# A minibinder against the acetyltransferase YpeA

The target is the acetyltransferase YpeA from Clostridium, or possibly one domain of it: MNGKNNEQNIVIRRAKDKDINCLVELLTVLLTIETDFIIDTKQQKKGLPIMLEQSNQCCIIVAEHEGQVVGMCTGQLLTSTSEGGLKVILEDLVVAAEHRGRGIASLLVNAVEEWVVKNGALRIDLLADRRNIPALNFYKKHNWNSTELIALQKYLP

The starting design is a 71-residue minibinder: MTALKLMRIANKYADDDSFVRYANALKEVAQKHPNYESLSLDELVELFRDVLPPDEFAELKAIVAKAKAEQ

This is the structural model for those sequences.
């Protein structure tokens, strides 16, 4: 009997507490490209469980291959005066290098988009590092539009 | 091996303070060596020699050796 030619077995699901170490590891990989921040894995280990408990305000989506988390994406709800309601900020889109090019990023983003619609938000925003050319190409191919807005940051005591 | 595998090993075997340092060292390695994701685990680890103090680099190598022995 000939086996299946499709070897990809990807499960898209909400993250659980057991995933926190994998999430921290994936965020470290993402932040090697998005270099404006110092990486603090101890703060991530504290903050990620809080985000998981706030499941009405945040979703953390993981991609699992053969029992191993290989990608992630997050969405966070914000109130938007311009929308007169809710929008979602998409962040933390990353796929492990050996799993790239297999459509996993699309599955992750689609899952966040489904969460956006479920919560009655009509718009997703993101910030992308201009040095991350593969991500920018992905967003362009998937109908994301550039705006005139820029990101400014200030750290407070 | 990929950067993810290295970070997974470090997260498993290092204490939290050391893991923070290895995560930030990976960031420096990635900036200096844009091809780092195509490297083997051993090749990637050797790049940390230039960004970690010698004693911390030796600890990282020991952690990686331990992970390989447990495969």
């Amino acid at each position: 009997m000939n086996g299946k030619n499709n070897e990809q077995n990807i499960v898209i699901r909400r993250a659980k507490d057991k995933d926190i170490n994998c999430l921290v590891e994936l965020l470290t990989v993402l932040l090697t490209i998005e270099t404006d921040f110092i990486i603090d894995t101890k703060q991530q280990k504290k903050g990620l469980p809080i985000m998981l408990e706030q499941s009405n305000q945040c979703c953390i989506i993981v991609a699992e291959h053969e029992g191993q988390v290989v990608g992630m994406c997050t969405g966070q709800l914000l109130t938007s005066t311009s929308e007169g309601g809710l929008k979602v900020i998409l962040e933390d889109l990353v796929v492990a290098a050996e799993h790239r090019g297999r459509g996993i990023a699309s599955l992750l983003v689609n899952a966040v988009e489904e969460w956006v619609v479920k919560n009655g938000a009509l718009r997703i925003d993101l910030l992308a590092d201009r040095r991350n050319i593969p991500a920018l190409n992905f967003y362009k191919k998937h109908n994301w539009n550039s705006t005139e807005l820029i990101a400014l940051q200030k750290y407070l005591p | 091996m990929t950067a993810l595998k290295l970070m997974r090993i470090a997260n498993k075997y290092a204490d939290d303070d050391s893991f923070v340092r290895y995560a930030n060292a990976l960031k420096e390695v990635a900036q200096k060596h844009p091809n780092y994701e195509s490297l083997s685990l051993d090749e990637l680890v050797e790049l940390f020699r230039d960004v970690l103090p010698p004693d911390e680099f030796a600890e990282l190598k020991a952690i990686v050796a331990k992970a390989k022995a447990e495969q």

The site includes a helical face of the target running from Asn21 to Thr32, a loop from Glu34 to Asp40, and the next helix, with Thr41, Lys42 and Lys45. Val69, Ala96, Ala97, Glu98 and Arg100 lie alongside. All structures here are predicted, and effects on binding are computed from them, not measured.

Each mutant is compared with the parent sequence, meaning the best design so far. Replacements are always in the binder, and three-letter residue names refer to the target unless marked otherwise.

## Around the target's Thr32

The first mutant changes leucine 26 to isoleucine in helix 2, where the leucine rests against Thr32. The result is a predicted loss, with no reliable bound model. Isoleucine branches close to the backbone and may suit this helical position poorly.

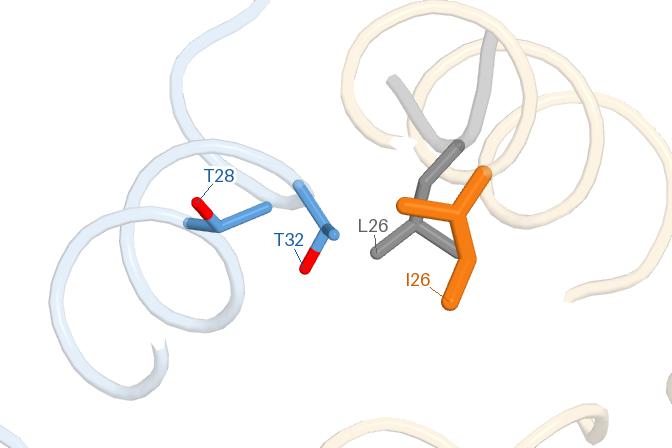
Leucine 26 to isoleucine near Thr28 and Thr32, with the old side chain gray, the new one orange and target residues blue. Here and below, any dashes link polar atoms that lie close in one sampled model; some don't hold up in repeat predictions, and the text doesn't count them.

At the same Thr32 contact, changing leucine 26 to alanine leaves predicted binding about level. Alanine only grazes the threonine, so leucine's bulk seems dispensable, and shape is the likelier problem with isoleucine. Leucine stays.

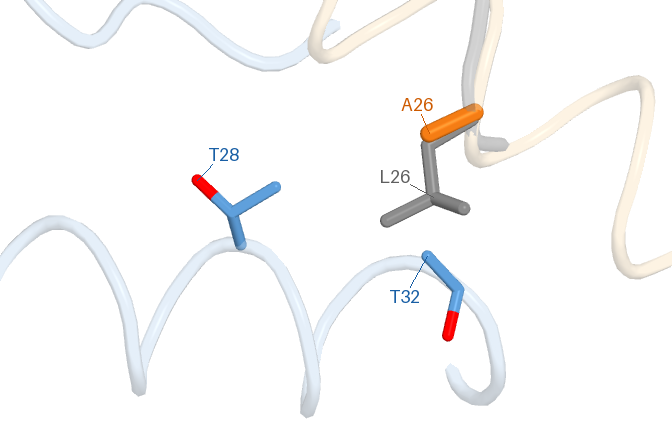
Leucine 26 to alanine near Thr28 and Thr32.

Changing tyrosine 36 to phenylalanine affects a loop residue that hydrogen-bonds to Thr32. Predicted binding hardly moves, and tyrosine is retained. The new ring lies against Thr32, perhaps making up for the missing hydroxyl.

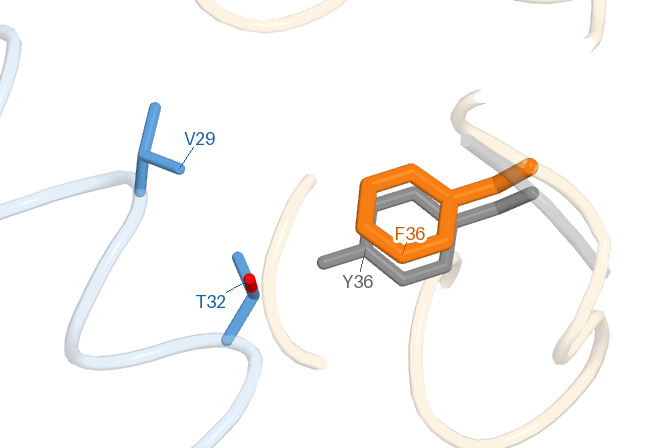
Tyrosine 36 to phenylalanine near Val29 and Thr32.

## Along helices 1 and 2

One mutant pairs alanine 3 to isoleucine with leucine 4 to arginine in helix 1. The alanine brushes Val29, while the leucine nestles among Glu25, Leu26, Val29 and Ala96. A predicted loss follows, without a dependable docked structure. Charge may sit badly on this largely nonpolar patch, though either replacement could be responsible.

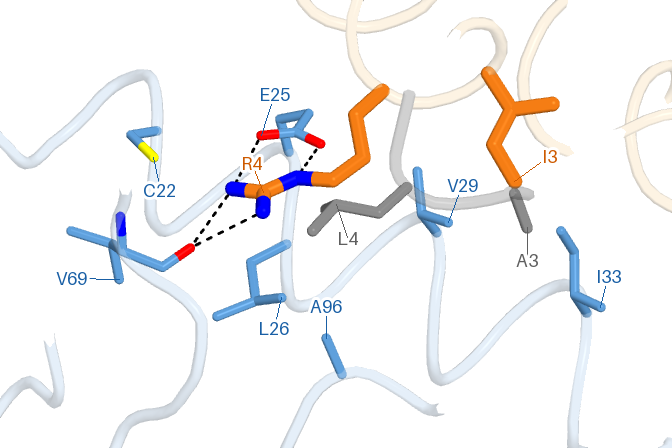
Leucine 4 to arginine and alanine 3 to isoleucine near Glu25, Leu26, Val29 and Ala96.

Next, leucine 4 to tyrosine, on that same patch, accompanies asparagine 11 to aspartate. The asparagine hydrogen-bonds to Asn21, Glu25 and Lys45. The pair gives a predicted loss, and the binder's placement is uncertain. Tyrosine may crowd the patch, or aspartate may repel Glu25.

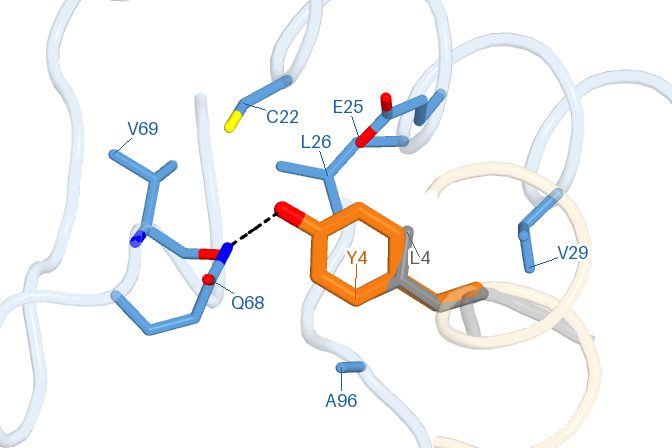
Leucine 4 to tyrosine near Glu25, Leu26, Val29 and Ala96.

Alanine 3 to tryptophan, beside Val29, comes with phenylalanine 19 to threonine in helix 2, where the ring covers Val24, Thr41 and Lys45. This is a predicted loss with no trustworthy complex. Threonine probably covers too little surface, but tryptophan's bulk could also interfere.

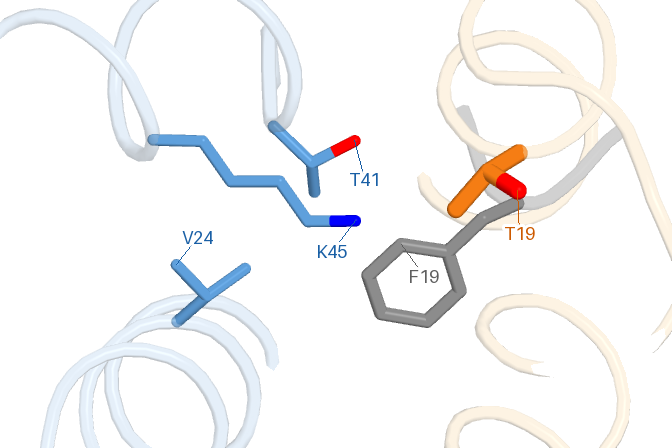
Phenylalanine 19 to threonine near Val24, Thr41 and Lys45.

Alanine 23 to glycine is combined with glutamate 37 to aspartate. The alanine touches Thr28 and Ile39, and the glutamate, in a loop, forms a salt bridge with Arg100. The mutant shows a predicted loss and no well-defined binding mode. Glycine may loosen helix 2, and the shorter acid may fall short of Arg100.

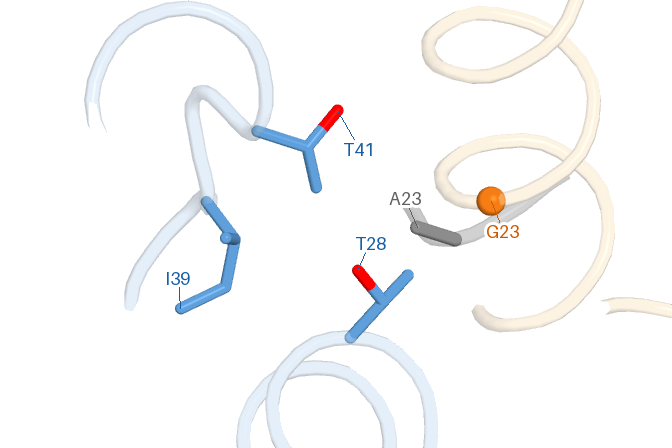
Alanine 23 to glycine near Thr28, Ile39 and Thr41.

Changing valine 20 to asparagine alters a helix 2 residue that leans on Lys42. It brings a predicted gain, and the mutant becomes the parent sequence. The amide hydrogen-bonds to both the backbone and side chain of Thr41, so a polar group likely suits the start of this target helix better than valine does. The binder's Asn11 also gains a bond to the Asn21 backbone.

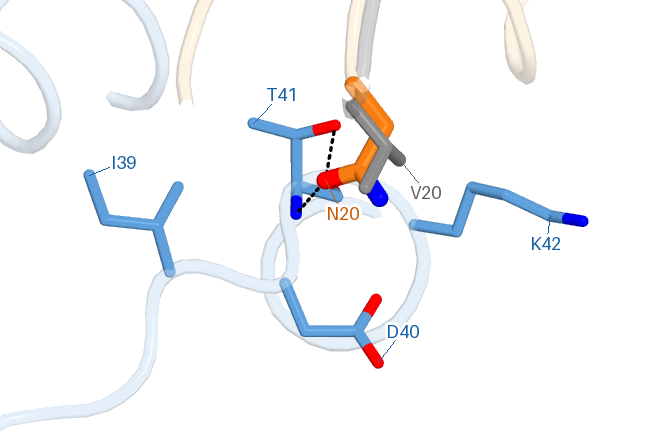
Valine 20 to asparagine near Asp40, Thr41 and Lys42.

In helix 1, methionine 7 to isoleucine replaces a side chain lying across Glu25 and Thr28. The outcome is a predicted loss. Isoleucine keeps those contacts and adds Val29, but the binder's Leu4 leaves Leu26 and its Asn11 leaves Asn21. The stiffer, branched side chain may shift the helix.

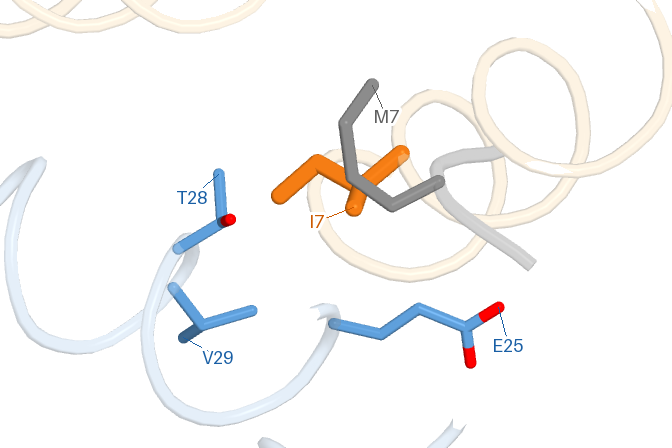
Methionine 7 to isoleucine near Glu25, Thr28 and Val29.

## Polar contacts with the target's helices and loop

Asparagine 11 to lysine and asparagine 20 to aspartate are made together. The former asparagine bonds to Asn21, Glu25 and Lys45, the latter to Thr41. The predicted loss is large, and no convincing complex emerges. Both amides can donate and accept hydrogen bonds, a versatility that these charged side chains lack and the site may need.

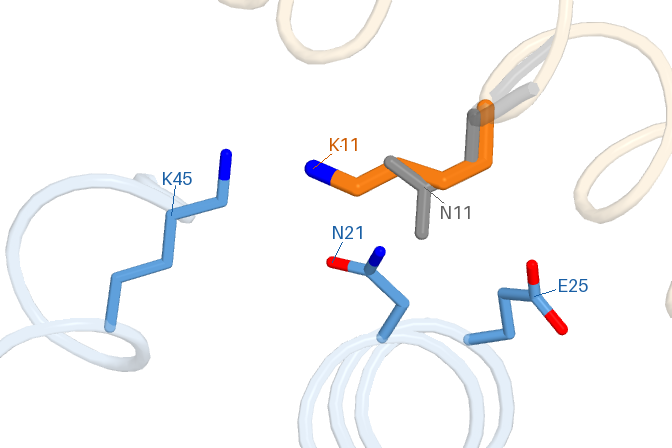
Asparagine 11 to lysine near Asn21, Glu25 and Lys45.

Another mutant joins arginine 8 to histidine with lysine 27 to arginine. The original arginine forms a salt bridge with Glu25, touches Gln68 and bonds to the Val69 backbone. The lysine bonds to the backbone of Thr35 and Phe37 and lies along Thr35 and Ile39. A large predicted gain makes this the parent sequence. Histidine retains only contact with Glu25, while the new arginine adds a bond to the Leu31 backbone and packing against Thr32. Its broad guanidinium group plausibly suits the backbone carbonyls here, although neither replacement is tested alone.

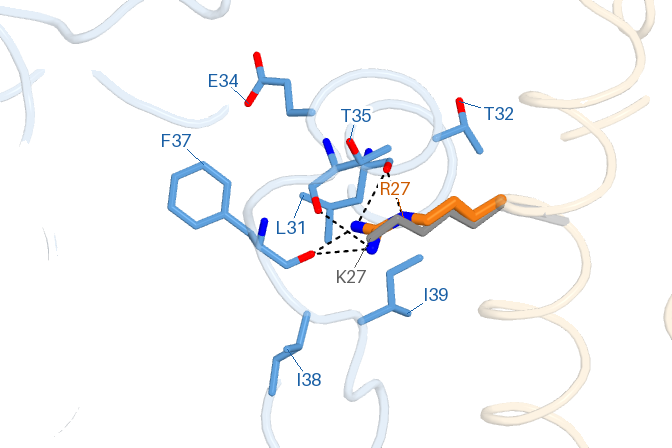
Lysine 27 to arginine near Leu31, Thr32, Thr35, Phe37 and Ile39.

## The edges of the interface

Threonine 2 to phenylalanine, at a position with no lasting target contact, is paired with tyrosine 36 to phenylalanine, at the hydrogen bond to Thr32. Together they yield a predicted gain, and both are carried forward. The binder's Phe2 has no steady partner and its Phe36 only skims Thr32, so the contacts do not explain the result. The position 36 replacement was neutral alone, but in an earlier parent sequence.

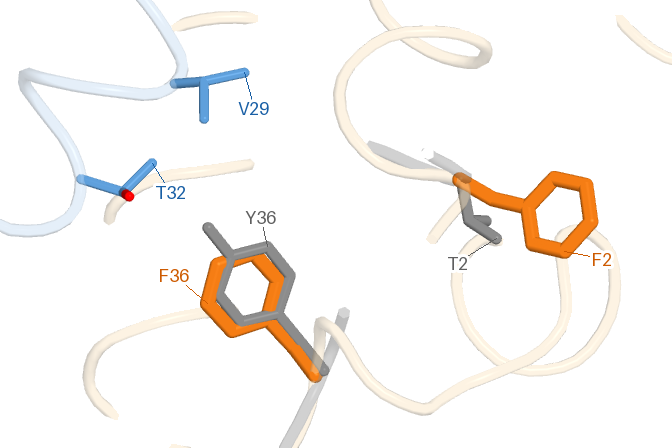
Tyrosine 36 to phenylalanine and threonine 2 to phenylalanine, with Val29 and Thr32 shown.

Leucine 4 to phenylalanine is tried with alanine 30 to methionine. The leucine now contacts Glu25, Leu26 and Val29, and the alanine, in helix 2, meets Thr32. The combination registers a predicted loss. Phenylalanine trades Val29 for Ala96, and methionine finds nothing beyond Thr32. Either may be too bulky.

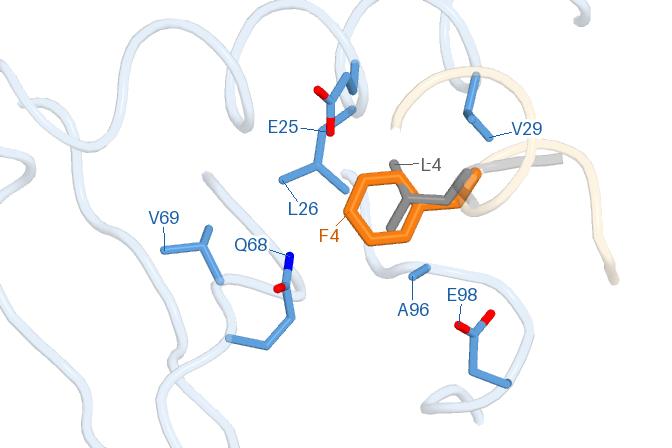
Leucine 4 to phenylalanine near Glu25, Leu26, Val29 and Ala96.

Changing alanine 3 to aspartate, at the light contact with Val29, produces a predicted loss. Aspartate touches the valine just as faintly, and the binder's Leu4 loses its hold there, though its Phe36 and Glu37 pick up Thr32 and Ala97, respectively. A carboxylate may be unwelcome beside this nonpolar surface.

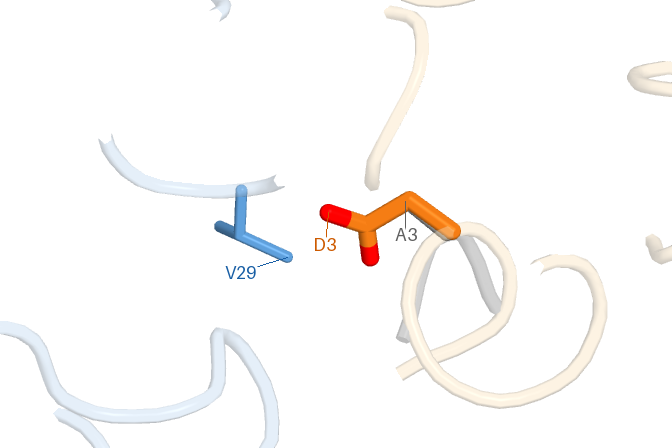
Alanine 3 to aspartate near Val29.

## Helix 2 and the contacts near Lys45

Phenylalanine 19 to isoleucine is coupled with arginine 27 to methionine. The ring covers Val24, Thr41 and Lys45, while the arginine bonds to the Leu31 and Phe37 backbone and rests on Thr32, Thr35 and Ile39. A large predicted loss results, with no credible bound arrangement. Methionine cannot donate those bonds and isoleucine offers less surface, so both may contribute.

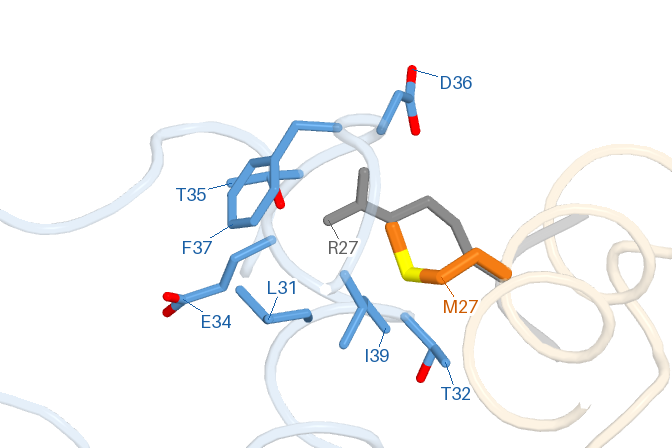
Arginine 27 to methionine near Leu31, Thr32, Thr35, Phe37 and Ile39.

Asparagine 11 to histidine, at the bonds to Asn21, Glu25 and Lys45, comes with aspartate 17 to glutamate, at a salt bridge to Lys42. Here the outcome is a predicted loss. Histidine still bonds to Glu25 and Lys45 and adds Val24 packing, but misses the Asn21 backbone, and glutamate has no stable partner. The binder's Asp16 and Phe19 also lose packing on Lys42 and Lys45, respectively. Side-chain length appears to matter in this region.

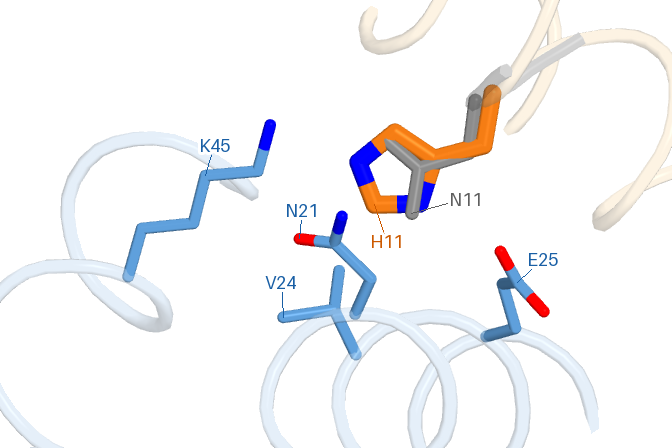
Asparagine 11 to histidine near Asn21, Val24, Glu25 and Lys45.

Phenylalanine 19 to threonine returns, now with asparagine 20 to arginine, altering the packing on Val24, Thr41 and Lys45 and the bonds to Thr41. The predicted loss is large. Threonine scarcely reaches Thr41. Arginine forms a salt bridge with Asp40, and its backbone bonds to Thr41, but its charge sits close to Lys42. Lost packing and repulsion may both outweigh the new bridge.

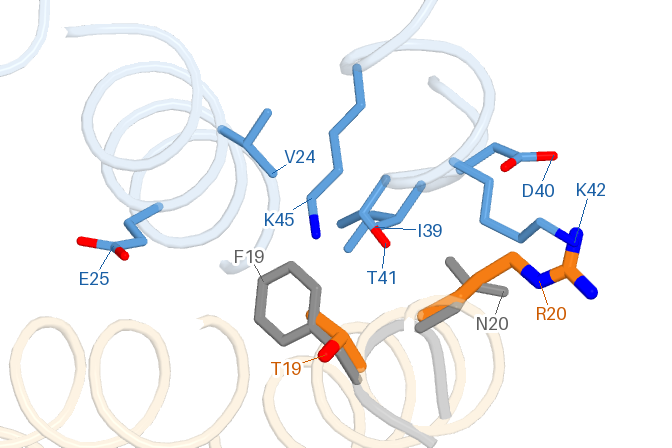
Asparagine 20 to arginine and phenylalanine 19 to threonine near Val24, Asp40, Thr41, Lys42 and Lys45.

## Near Ala97 and Thr32

Changing methionine 1 to glycine removes a terminal side chain resting on Ala97 and Glu98. This gives a predicted gain and a new parent sequence. Glycine hardly touches either residue, but the binder's Leu4 regains Ala96, and its Glu37 meets Ala97 while giving up the Arg100 salt bridge. A smaller terminus may let helix 1 settle more closely.

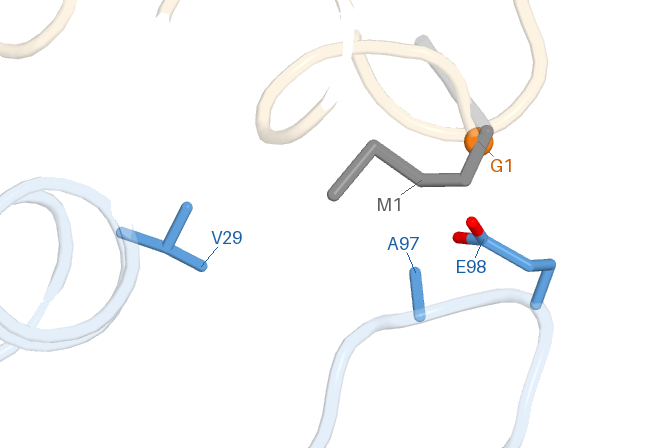
Methionine 1 to glycine near Val29, Ala97 and Glu98.

Alanine 30 to proline, at the contact with Thr32, leads to a large predicted loss. Proline still touches Thr32, but the binder's Arg27 loses its bond to the Leu31 backbone, keeping only packing there, and comes away from Thr32 and Thr35. Lacking a backbone NH, proline probably distorts helix 2 and displaces the arginine.

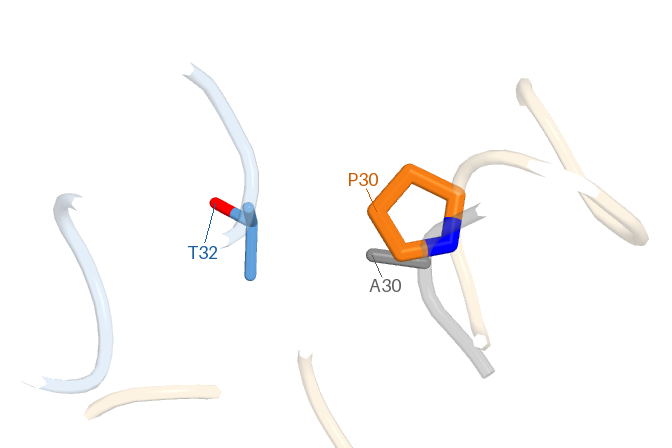
Alanine 30 to proline near Thr32.

## The assembled interface

The best design overall is the glycine 1 mutant: GFALKLMHIANKYADDDSFNRYANALREVAQKHPNFESLSLDELVELFRDVLPPDEFAELKAIVAKAKAEQ

It also carries the binder's Phe2, His8, Asn20, Arg27 and Phe36. It shows a large predicted gain over the start, and its interface is modelled with confidence.

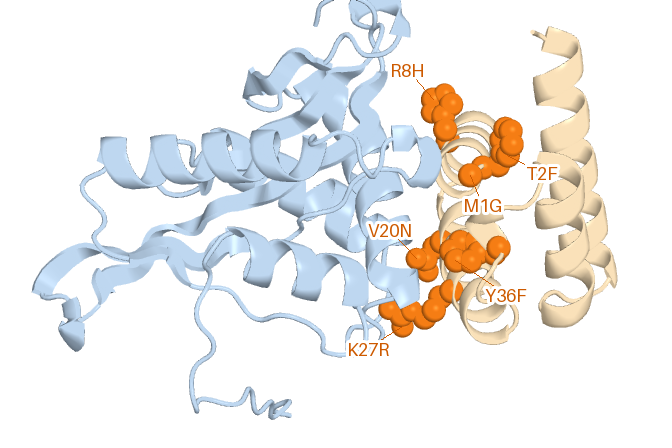
The final complex, with the target pale blue, the binder pale orange and side chains that differ from the start as orange spheres.

The predictions favor a binder that combines fitted packing with hydrogen bonds to the target's backbone. On helix 1, they favor leucine 4 against Leu26, Val29 and Ala96, methionine 7 across Glu25 and Thr28, histidine 8 at Glu25, and asparagine 11 among Asn21, Glu25 and Lys45. On helix 2, they favor aspartates 16 and 17 facing Lys45 and Lys42, a broad ring at 19 over Val24, an amide at 20 for Thr41, and arginine 27 reaching the Leu31 and Phe37 backbone. Asparagine 24, never varied, bonds to the Ile39 backbone. Several of these preferences rest on paired replacements and are less certain.

Small residues suit positions 1, 3 and 30 in these models, while leucine's bulk at 26 and the Arg100 salt bridge appear optional. The predictions argue against isoleucine at 7 or 26, aspartate at 3 and proline at 30, and more tentatively against bulkier residues at 4, smaller ones at 19, and charge at 11 or 20.